Target, a bacterial DUF6194 domain-containing protein: MTPEEIIQYVCNALPGVVPKASWGETSLFYNPGRLLPNGVYFCTLKQHNGENDKASNLDREGVFRVAIGLNPKTYVRLFGQKPARPGKGDIVATDHDFKMLNELMPHPIYAWMSWVQILSPSRDKFEGVFPLIEEAHQEAVKKFEKKTANNSVATERFDSVD

Starting binder, a nanobody (VHH): QVQLQESGGGLVQAGGSLRLSCAASGNNFIIFYSGWYRQAPGKERELVASIFSLRRIKYADSVKGRFTISRDNAKNTVYLQMNSLKPEDTAVYYCAAKALVAVRSRRSSVKIEDYWGQGTQVTVSS

Structure prediction before any mutation:
């Protein structure tokens, strides 16, 4: 599947998804009605290396990352204990080959926050991991509701002075 | 590593109801597809109902409006509520699942695996 096919699949399947593209990376946010400046992102598609993000070598032709923000319990059910936060410029200490295509694995940088990746998935593999994207979206909805409730309370108490 | 156990089958009169359950057990798995299939004598196994995650439900035309599939993720259990049963619903009913399964090796990986239960007999008498 291509990055655009995946973006369309997710946007068609899940409510309130707003894709935002920047520098070869597209973030999928939950932001219905664009109520927040960005909302809560839960999935990203990245097509190129970043300054501190080279472990997966995304600069190979046709290679891209689908990254998914799992809840911690789901991560642990799949991969066991989360790795420690790496030092600046380092990667997480797991035994994975972070360049391997079509394989769900911990995110080389953000697995300590329960993020996972799959590089250039086939359609069959993407459909198999899509329920993880659905769960990440559900968590984003919960976080969005907290942000909008807090923002509404703050707006009523602070902005009403304006 | 995942085992599926069906229950709730049996003998029932036409017009009656049964509720099938399929409990999944094991470690390090996440079920993302659950389905009920049935096989009558001399026929091929056919899809009765399926649920993809919690959002995409499909039914065979022959059971629409009579059967309801549901899933309790906390219990890793899928249900098939079968109402207004007919003699033609007589079959062995199989639970099926697709799961993300962690392979416990030196390099932990996640595979998609298919699982089947052993089946439960449903007999609808006229």
């Amino acid at each position: 599947m291509t990055p655009e096919e995946i973006i369309q699949y997710v946007c068609n399947a899940l409510p309130g998804v707003v894709p935002k593209a920047s520098w070869g990376e597209t973030s999928l946010f939950y932001n219905p009605g664009r109520l927040l400046p960005n909302g809560v992102y839960f999935c990203t598609l990245k097509q190129h290396n970043g300054e501190n993000d080279k472990a997966s070598n995304l600069d190979r032709e046709g290679v891209f990352r689908v990254a998914i923000g799992l809840n911690p319990k789901t991560y642990v059910r799949l991969f066991g204990q989360k790795p420690a936060r790496p030092g600046k410029g380092d990667i997480v200490a797991t035994d994975h080959d972070f360049k391997m295509l079509n394989e769900l694995m911990p995110h080389p940088i953000y697995a300590w926050m329960s993020w996972v990746q799959i590089l250039s998935p086939s359609r069959d593999k993407f459909e198999g991991v899509f329920p993880l994207i659905e769960e990440a979206h559900q968590e984003a909805v919960k976080k969005f509701e907290k942000k909008t409730a807090n923002n509404s309370v703050a707006t009523e108490r602070f902005d009403s002075v304006d | 590593q995942v085992q599926l156990q069906e229950s709730g089958g049996g003998l029932v009169q036409a017009g009656g109801s049964l509720r099938l359950s399929c409990a999944a057990s094991g470690n390090n798995f996440i079920i993302f597809y659950s389905g009920w299939y049935r096989q009558a004598p001399g026929k091929e196994r056919e899809l009765v109902a399926s649920i993809f995650s919690l959002r995409r439900i499909k039914y065979a035309d022959s059971v629409k409006g009579r059967f309801t599939i549901s899933r309790d993720n906390a219990k890793n259990t899928v249900y098939l509520q079968m109402n207004s049963l007919k003699p033609e619903d007589t079959a062995v009913y199989y639970c099926a699942a697709k799961a993300l399964v962690a392979v416990r090796s030196r390099r932990s990986s996640v595979k998609i695996e298919d699982y089947w239960g052993q089946g439960t007999q449903v007999t609808v008498s006229s």

The site on the target comprises helical residues around Leu78 and from Asp124 to Gln138, bordered by loop residues including His96 and Leu104. Numbering is sequential along each chain and follows no antibody scheme. All structures and binding outcomes are computed predictions, and experiments might show otherwise.

The first mutant, Leu100Ile, alters a CDR3 residue that rests on target Gly128 and Leu132. It is predicted to perform worse than the starting binder, which remains the working design. No reliable pose emerges, so a poor fit of the β-branched side chain is only a conjecture.

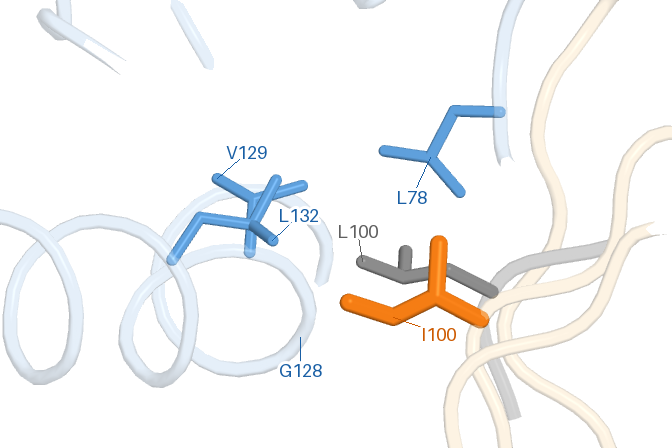
Leu100Ile near target Leu78, Gly128, Val129 and Leu132, with the old side chain gray, the new one orange and target residues blue. Dashes in these pictures mark polar contacts in a single prediction; the text counts only contacts that most of the models share.

Ser108Asp replaces a CDR3 serine whose backbone hydrogen-bonds to target His96. So edited, the binder is expected to bind about as strongly, and serine stays. Aspartate finds no lasting partner, a loss perhaps offset by new CDR1 contacts with target Arg77 and Leu132.

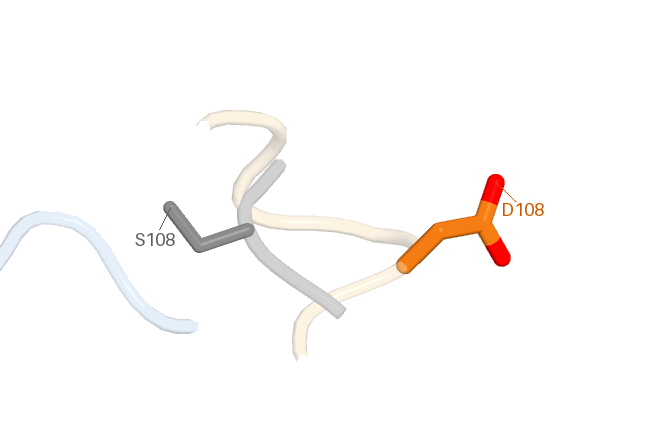
Ser108Asp, with the old binder overlaid on the new pose and no target residue close enough to draw.

Asn28Gly and Arg55Ser come together: Asn28 in CDR1 grazes target Arg77, while Arg55 in CDR2 forms a salt bridge with target Glu134. Modelled binding is stronger, and both edits enter the working design. Gly28 still grazes Arg77, Ser55 only brushes Glu134, and binder Phe52 now meets target Glu127. The salt bridge appears dispensable, although neither edit can be credited alone.

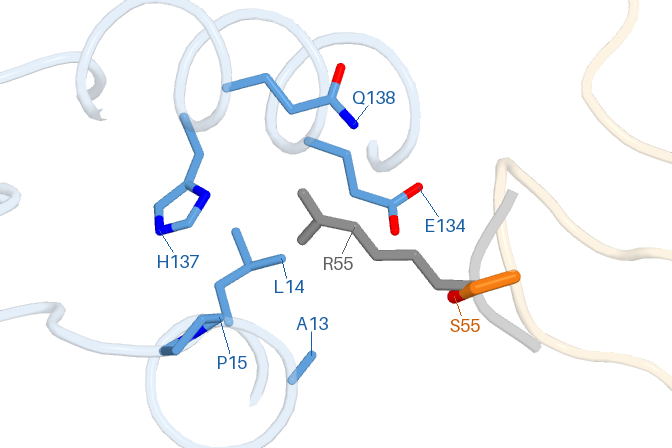
Arg55Ser near target Ala13, Glu134, His137 and Gln138.

Ile30Thr changes a CDR1 residue lying against target Leu78. Its predicted effect is to weaken binding, so isoleucine stays. The pose is uncertain, but a smaller, more polar side chain plausibly covers that leucine less well.

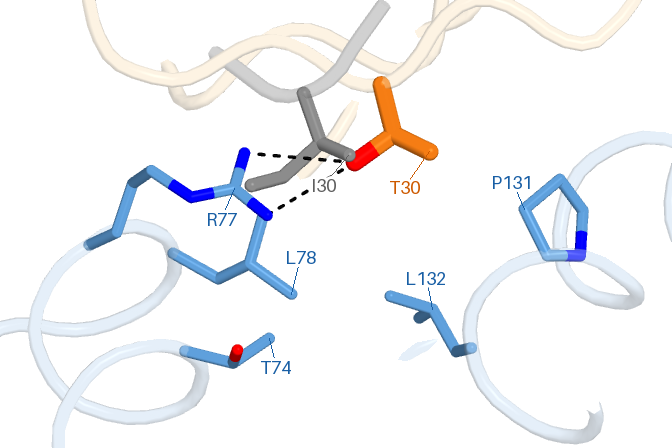
Ile30Thr near target Thr74, Arg77, Leu78 and Leu132.

Ser108Pro revisits the CDR3 serine, now only skimming target His96. This mutant is predicted to outperform the working design and replaces it. Proline packs against target Phe79 and hydrogen-bonds through its backbone to His96, while binder Arg104 and Arg107 bond to the target backbone at Arg77 and Asp95, respectively. Unlike aspartate, the ring probably supplies nonpolar surface and steadies the loop.

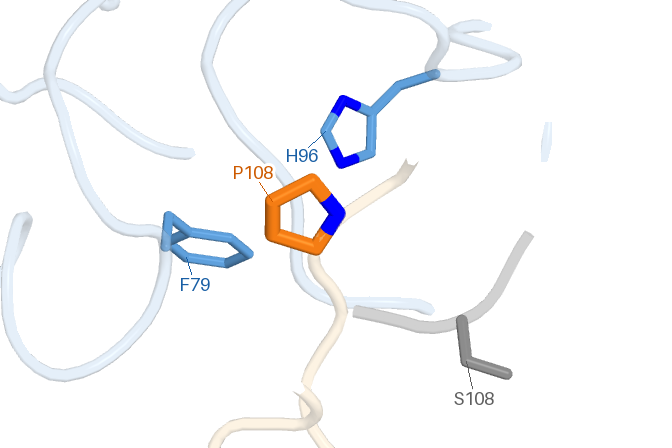
Ser108Pro near target Phe79 and His96, with the old binder overlaid on the new pose.

Arg104Tyr replaces a CDR3 arginine that hydrogen-bonds to the target backbone at Val76 and Arg77. With this edit, the binder is expected to hold about as tightly, and arginine is retained. Tyrosine preserves the bond to Arg77, suggesting that a positive charge is unnecessary here.

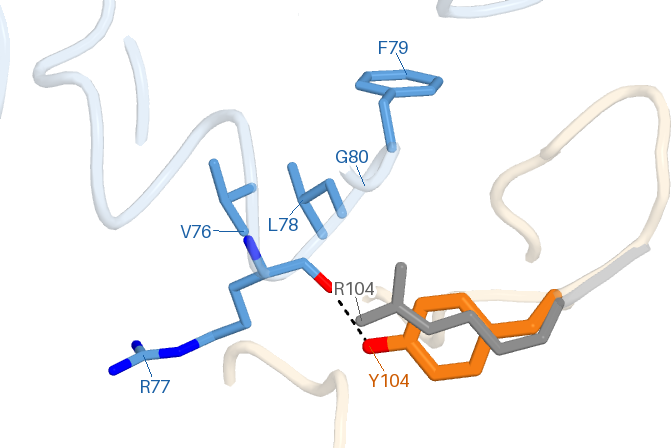
Arg104Tyr beside target Val76 through Gly80.

Arg107Lys and Ser109Gly are paired in CDR3. Arg107 lies against target Asp95 and His96, bonding to the Asp95 backbone, whereas Ser109 merely brushes target Leu78, Phe79 and Glu103. Computed binding is weaker than in the working design, and the pair is dropped. Lysine moves to target Met100, glycine remains peripheral, and binder Phe32 and Phe52 lose target Glu127 as other contacts form. Either lost anchoring or a looser loop could be responsible.

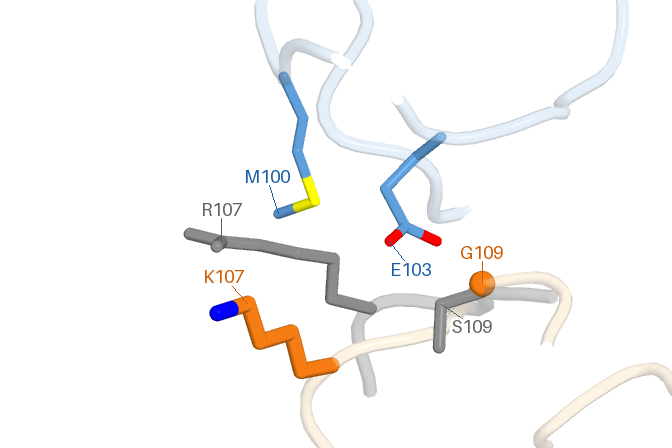
Arg107Lys and Ser109Gly near target Met100 and Glu103, with the old binder overlaid on the new pose.

Arg104Gly removes the side chain that reaches the backbone of target Val76 and Arg77. The edit weakens predicted binding and is discarded. Glycine makes no persistent contact. Since tyrosine is tolerated, this working design seems to benefit from a side chain that reaches the target, or from a residue less flexible than glycine.

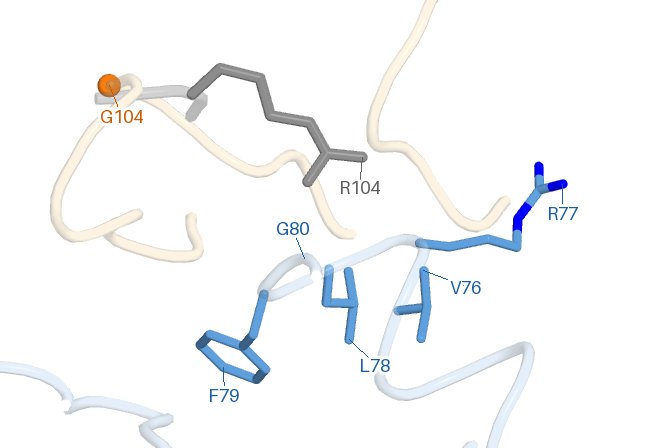
Arg104Gly beside target Val76 through Gly80.

Ile112Val shortens a CDR3 residue resting on target Lys125. The mutant is predicted to fare worse than the working design and is set aside. Valine only grazes target Gly128, and binder Phe32 loses target Glu127. The shorter side chain probably cannot reach the aliphatic stem of the lysine.

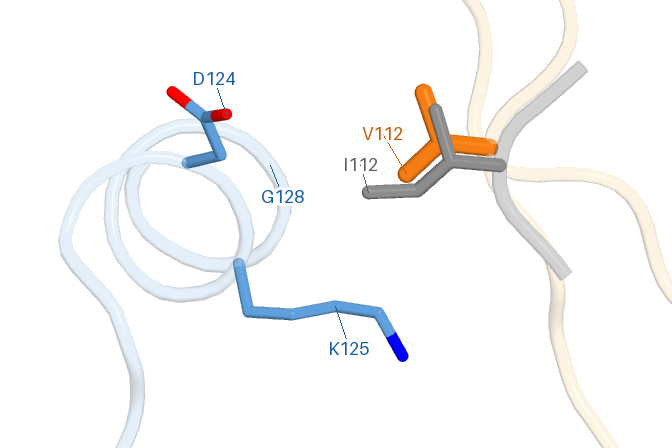
Ile112Val near target Asp124, Lys125 and Gly128.

Leu100Trp enlarges the CDR3 residue seated on target Gly128 and Leu132. So edited, the binder is expected to bind far more strongly, and it becomes the working design. Tryptophan keeps those contacts, adds target Leu104 and Lys125, and hydrogen-bonds to the Gly128 backbone. Binder Phe52 and Ser53 settle against target Pro131, although binder Arg104 loses its bonds to the target backbone. Lacking a side chain, Gly128 likely leaves a hollow that the indole fills better than leucine or isoleucine.

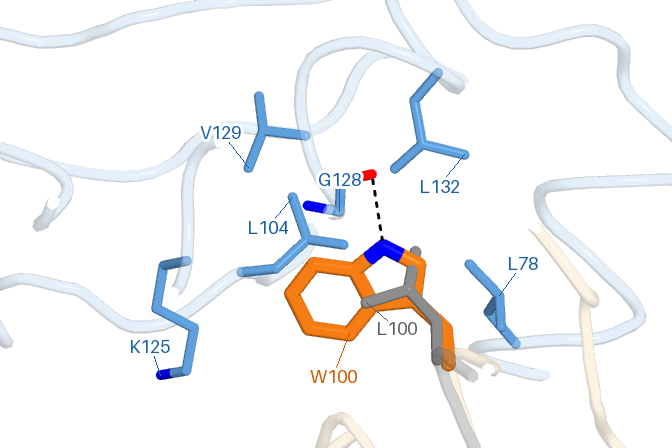
Leu100Trp among target Leu78, Leu104, Lys125, Gly128 and Leu132.

Phe29Glu in CDR1 accompanies Ser53His in CDR2. The Phe29 backbone bonds to target Arg77, while Ser53 touches target Pro131 and hydrogen-bonds to Glu134. Modelled binding is far weaker than in the working design, and neither edit is kept. Glu29 retains the backbone bond and His53 still meets Pro131, but the Glu134 bond disappears and binder Phe52 loses target Phe130 and Pro131. Histidine may crowd CDR2, though the new charge in CDR1 could also contribute.

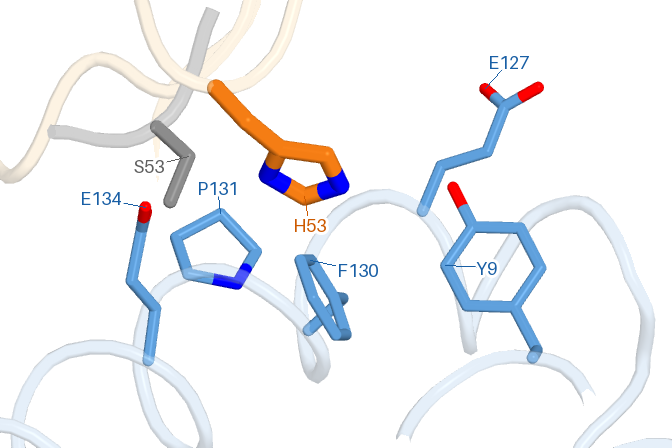
Ser53His near target Glu127, Phe130, Pro131 and Glu134.

Phe32Tyr and Ile112Met alter a CDR1 ring lying over target Glu127, Gly128 and Pro131, and the CDR3 residue against target Lys125. Together they strengthen predicted binding, and both are carried forward. Each keeps its partners, while binder Trp100 loses Lys125. These contacts neither explain the gain nor assign it to one edit.

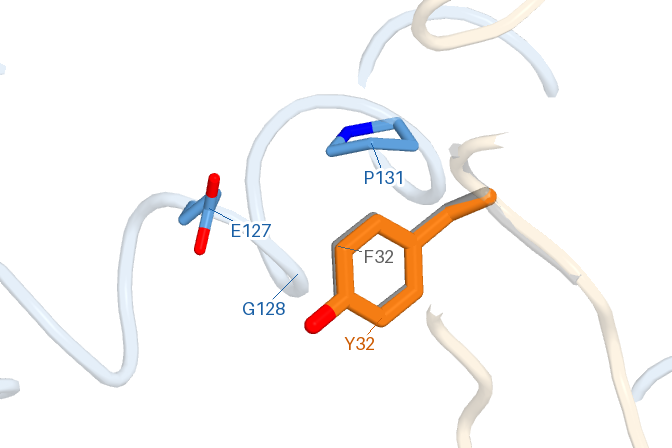
Phe32Tyr beside target Glu127, Gly128 and Pro131.

Ala102Asn changes a small CDR3 residue touching target Leu78. The mutant is predicted to perform on par with the working design, so alanine stays. Asparagine hydrogen-bonds to the Leu78 backbone instead, apparently an even trade for the nonpolar contact.

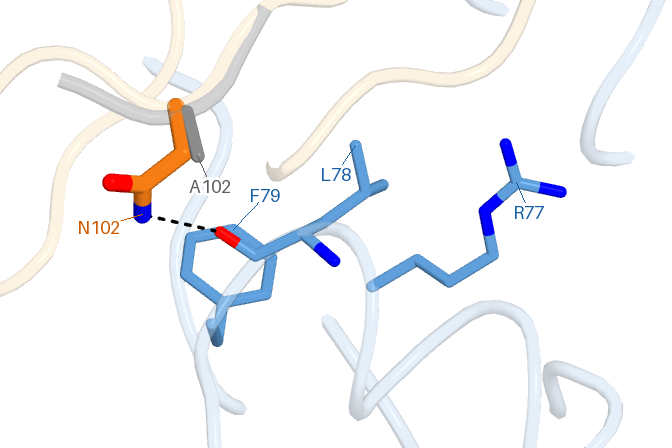
Ala102Asn beside target Arg77, Leu78 and Phe79.

Phe52Ala and Val110Trp are combined. Phe52 in CDR2 covers target Glu127, Phe130 and Pro131, and Val110 in CDR3 sits among target Leu78, Phe79 and Leu104. With both edits, the binder is expected to bind far less strongly, and the working design stands. Ala52 has no stable contact, whereas Trp110 keeps the partners of valine and adds hydrogen bonds to the target backbone. Loss of the Phe52 ring is a plausible cause, but strain from the tryptophan cannot be excluded.

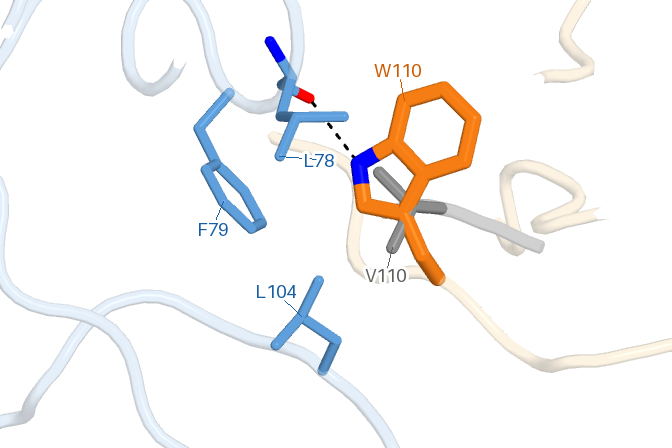
Val110Trp among target Leu78, Phe79 and Leu104.

Arg56Tyr comes with Trp100Leu. Arg56 in CDR2 forms a salt bridge with target Glu134, touches Phe130 and bonds to the Ala13 backbone; Trp100 contacts target Leu78, Leu104, Gly128 and Leu132. Computed binding is far weaker, and both edits are rejected. Tyr56 contacts only Ala13, while Leu100 keeps just Gly128 and Leu132, without the hydrogen bond. The earlier Leu100Trp result implicates the loss of tryptophan, leaving the share of Arg56Tyr unknown.

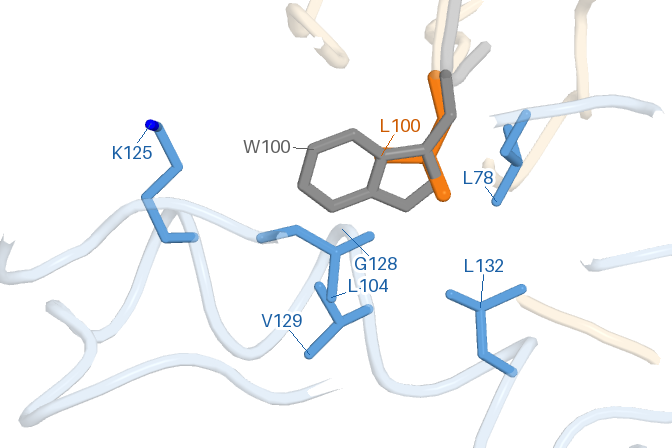
Trp100Leu among target Leu78, Leu104, Lys125, Gly128 and Leu132.

The best design overall carries Asn28Gly, Phe32Tyr, Arg55Ser, Leu100Trp, Ser108Pro and Ile112Met. It is predicted to bind far better than the start, with a confidently modelled interface.

Final binder: QVQLQESGGGLVQAGGSLRLSCAASGNGFIIYYSGWYRQAPGKERELVASIFSLSRIKYADSVKGRFTISRDNAKNTVYLQMNSLKPEDTAVYYCAAKAWVAVRSRRPSVKMEDYWGQGTQVTVSS

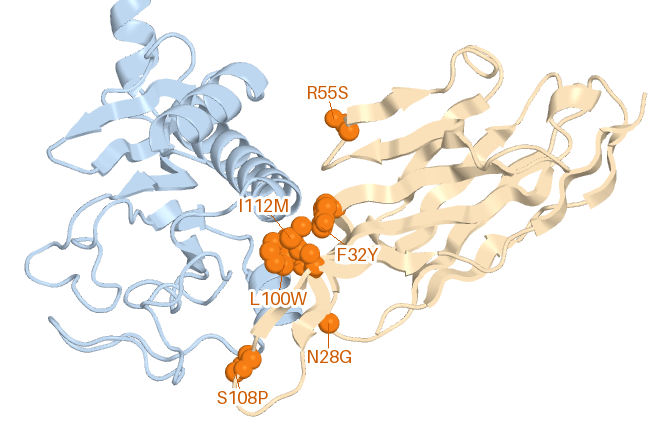
The final complex, with the target pale blue, the binder pale orange and side chains that differ from the start as orange spheres.

Against this target, the predictions most clearly favor tryptophan at binder position 100, over target Gly128, and proline at 108, against target Phe79. The preferred interface surrounds target Leu78 with nonpolar binder residues at 30, 102 and 110, although asparagine is tolerated at 102. A long side chain at binder position 112 reaches target Lys125, and aromatic rings at 32 and 52 cover target Glu127 and Pro131. Binder Ser53 and Arg56 engage target Glu134, binder Lys98 pairs with target Glu127, and binder Arg107 rests on target Asp95 and His96, though none of these is tested alone. In the binder, the predictions disfavor isoleucine at 100, threonine at 30, glycine at 104 and valine at 112. On the weaker evidence of paired edits, they also argue against removing the ring at 52 or enlarging the serine at 53.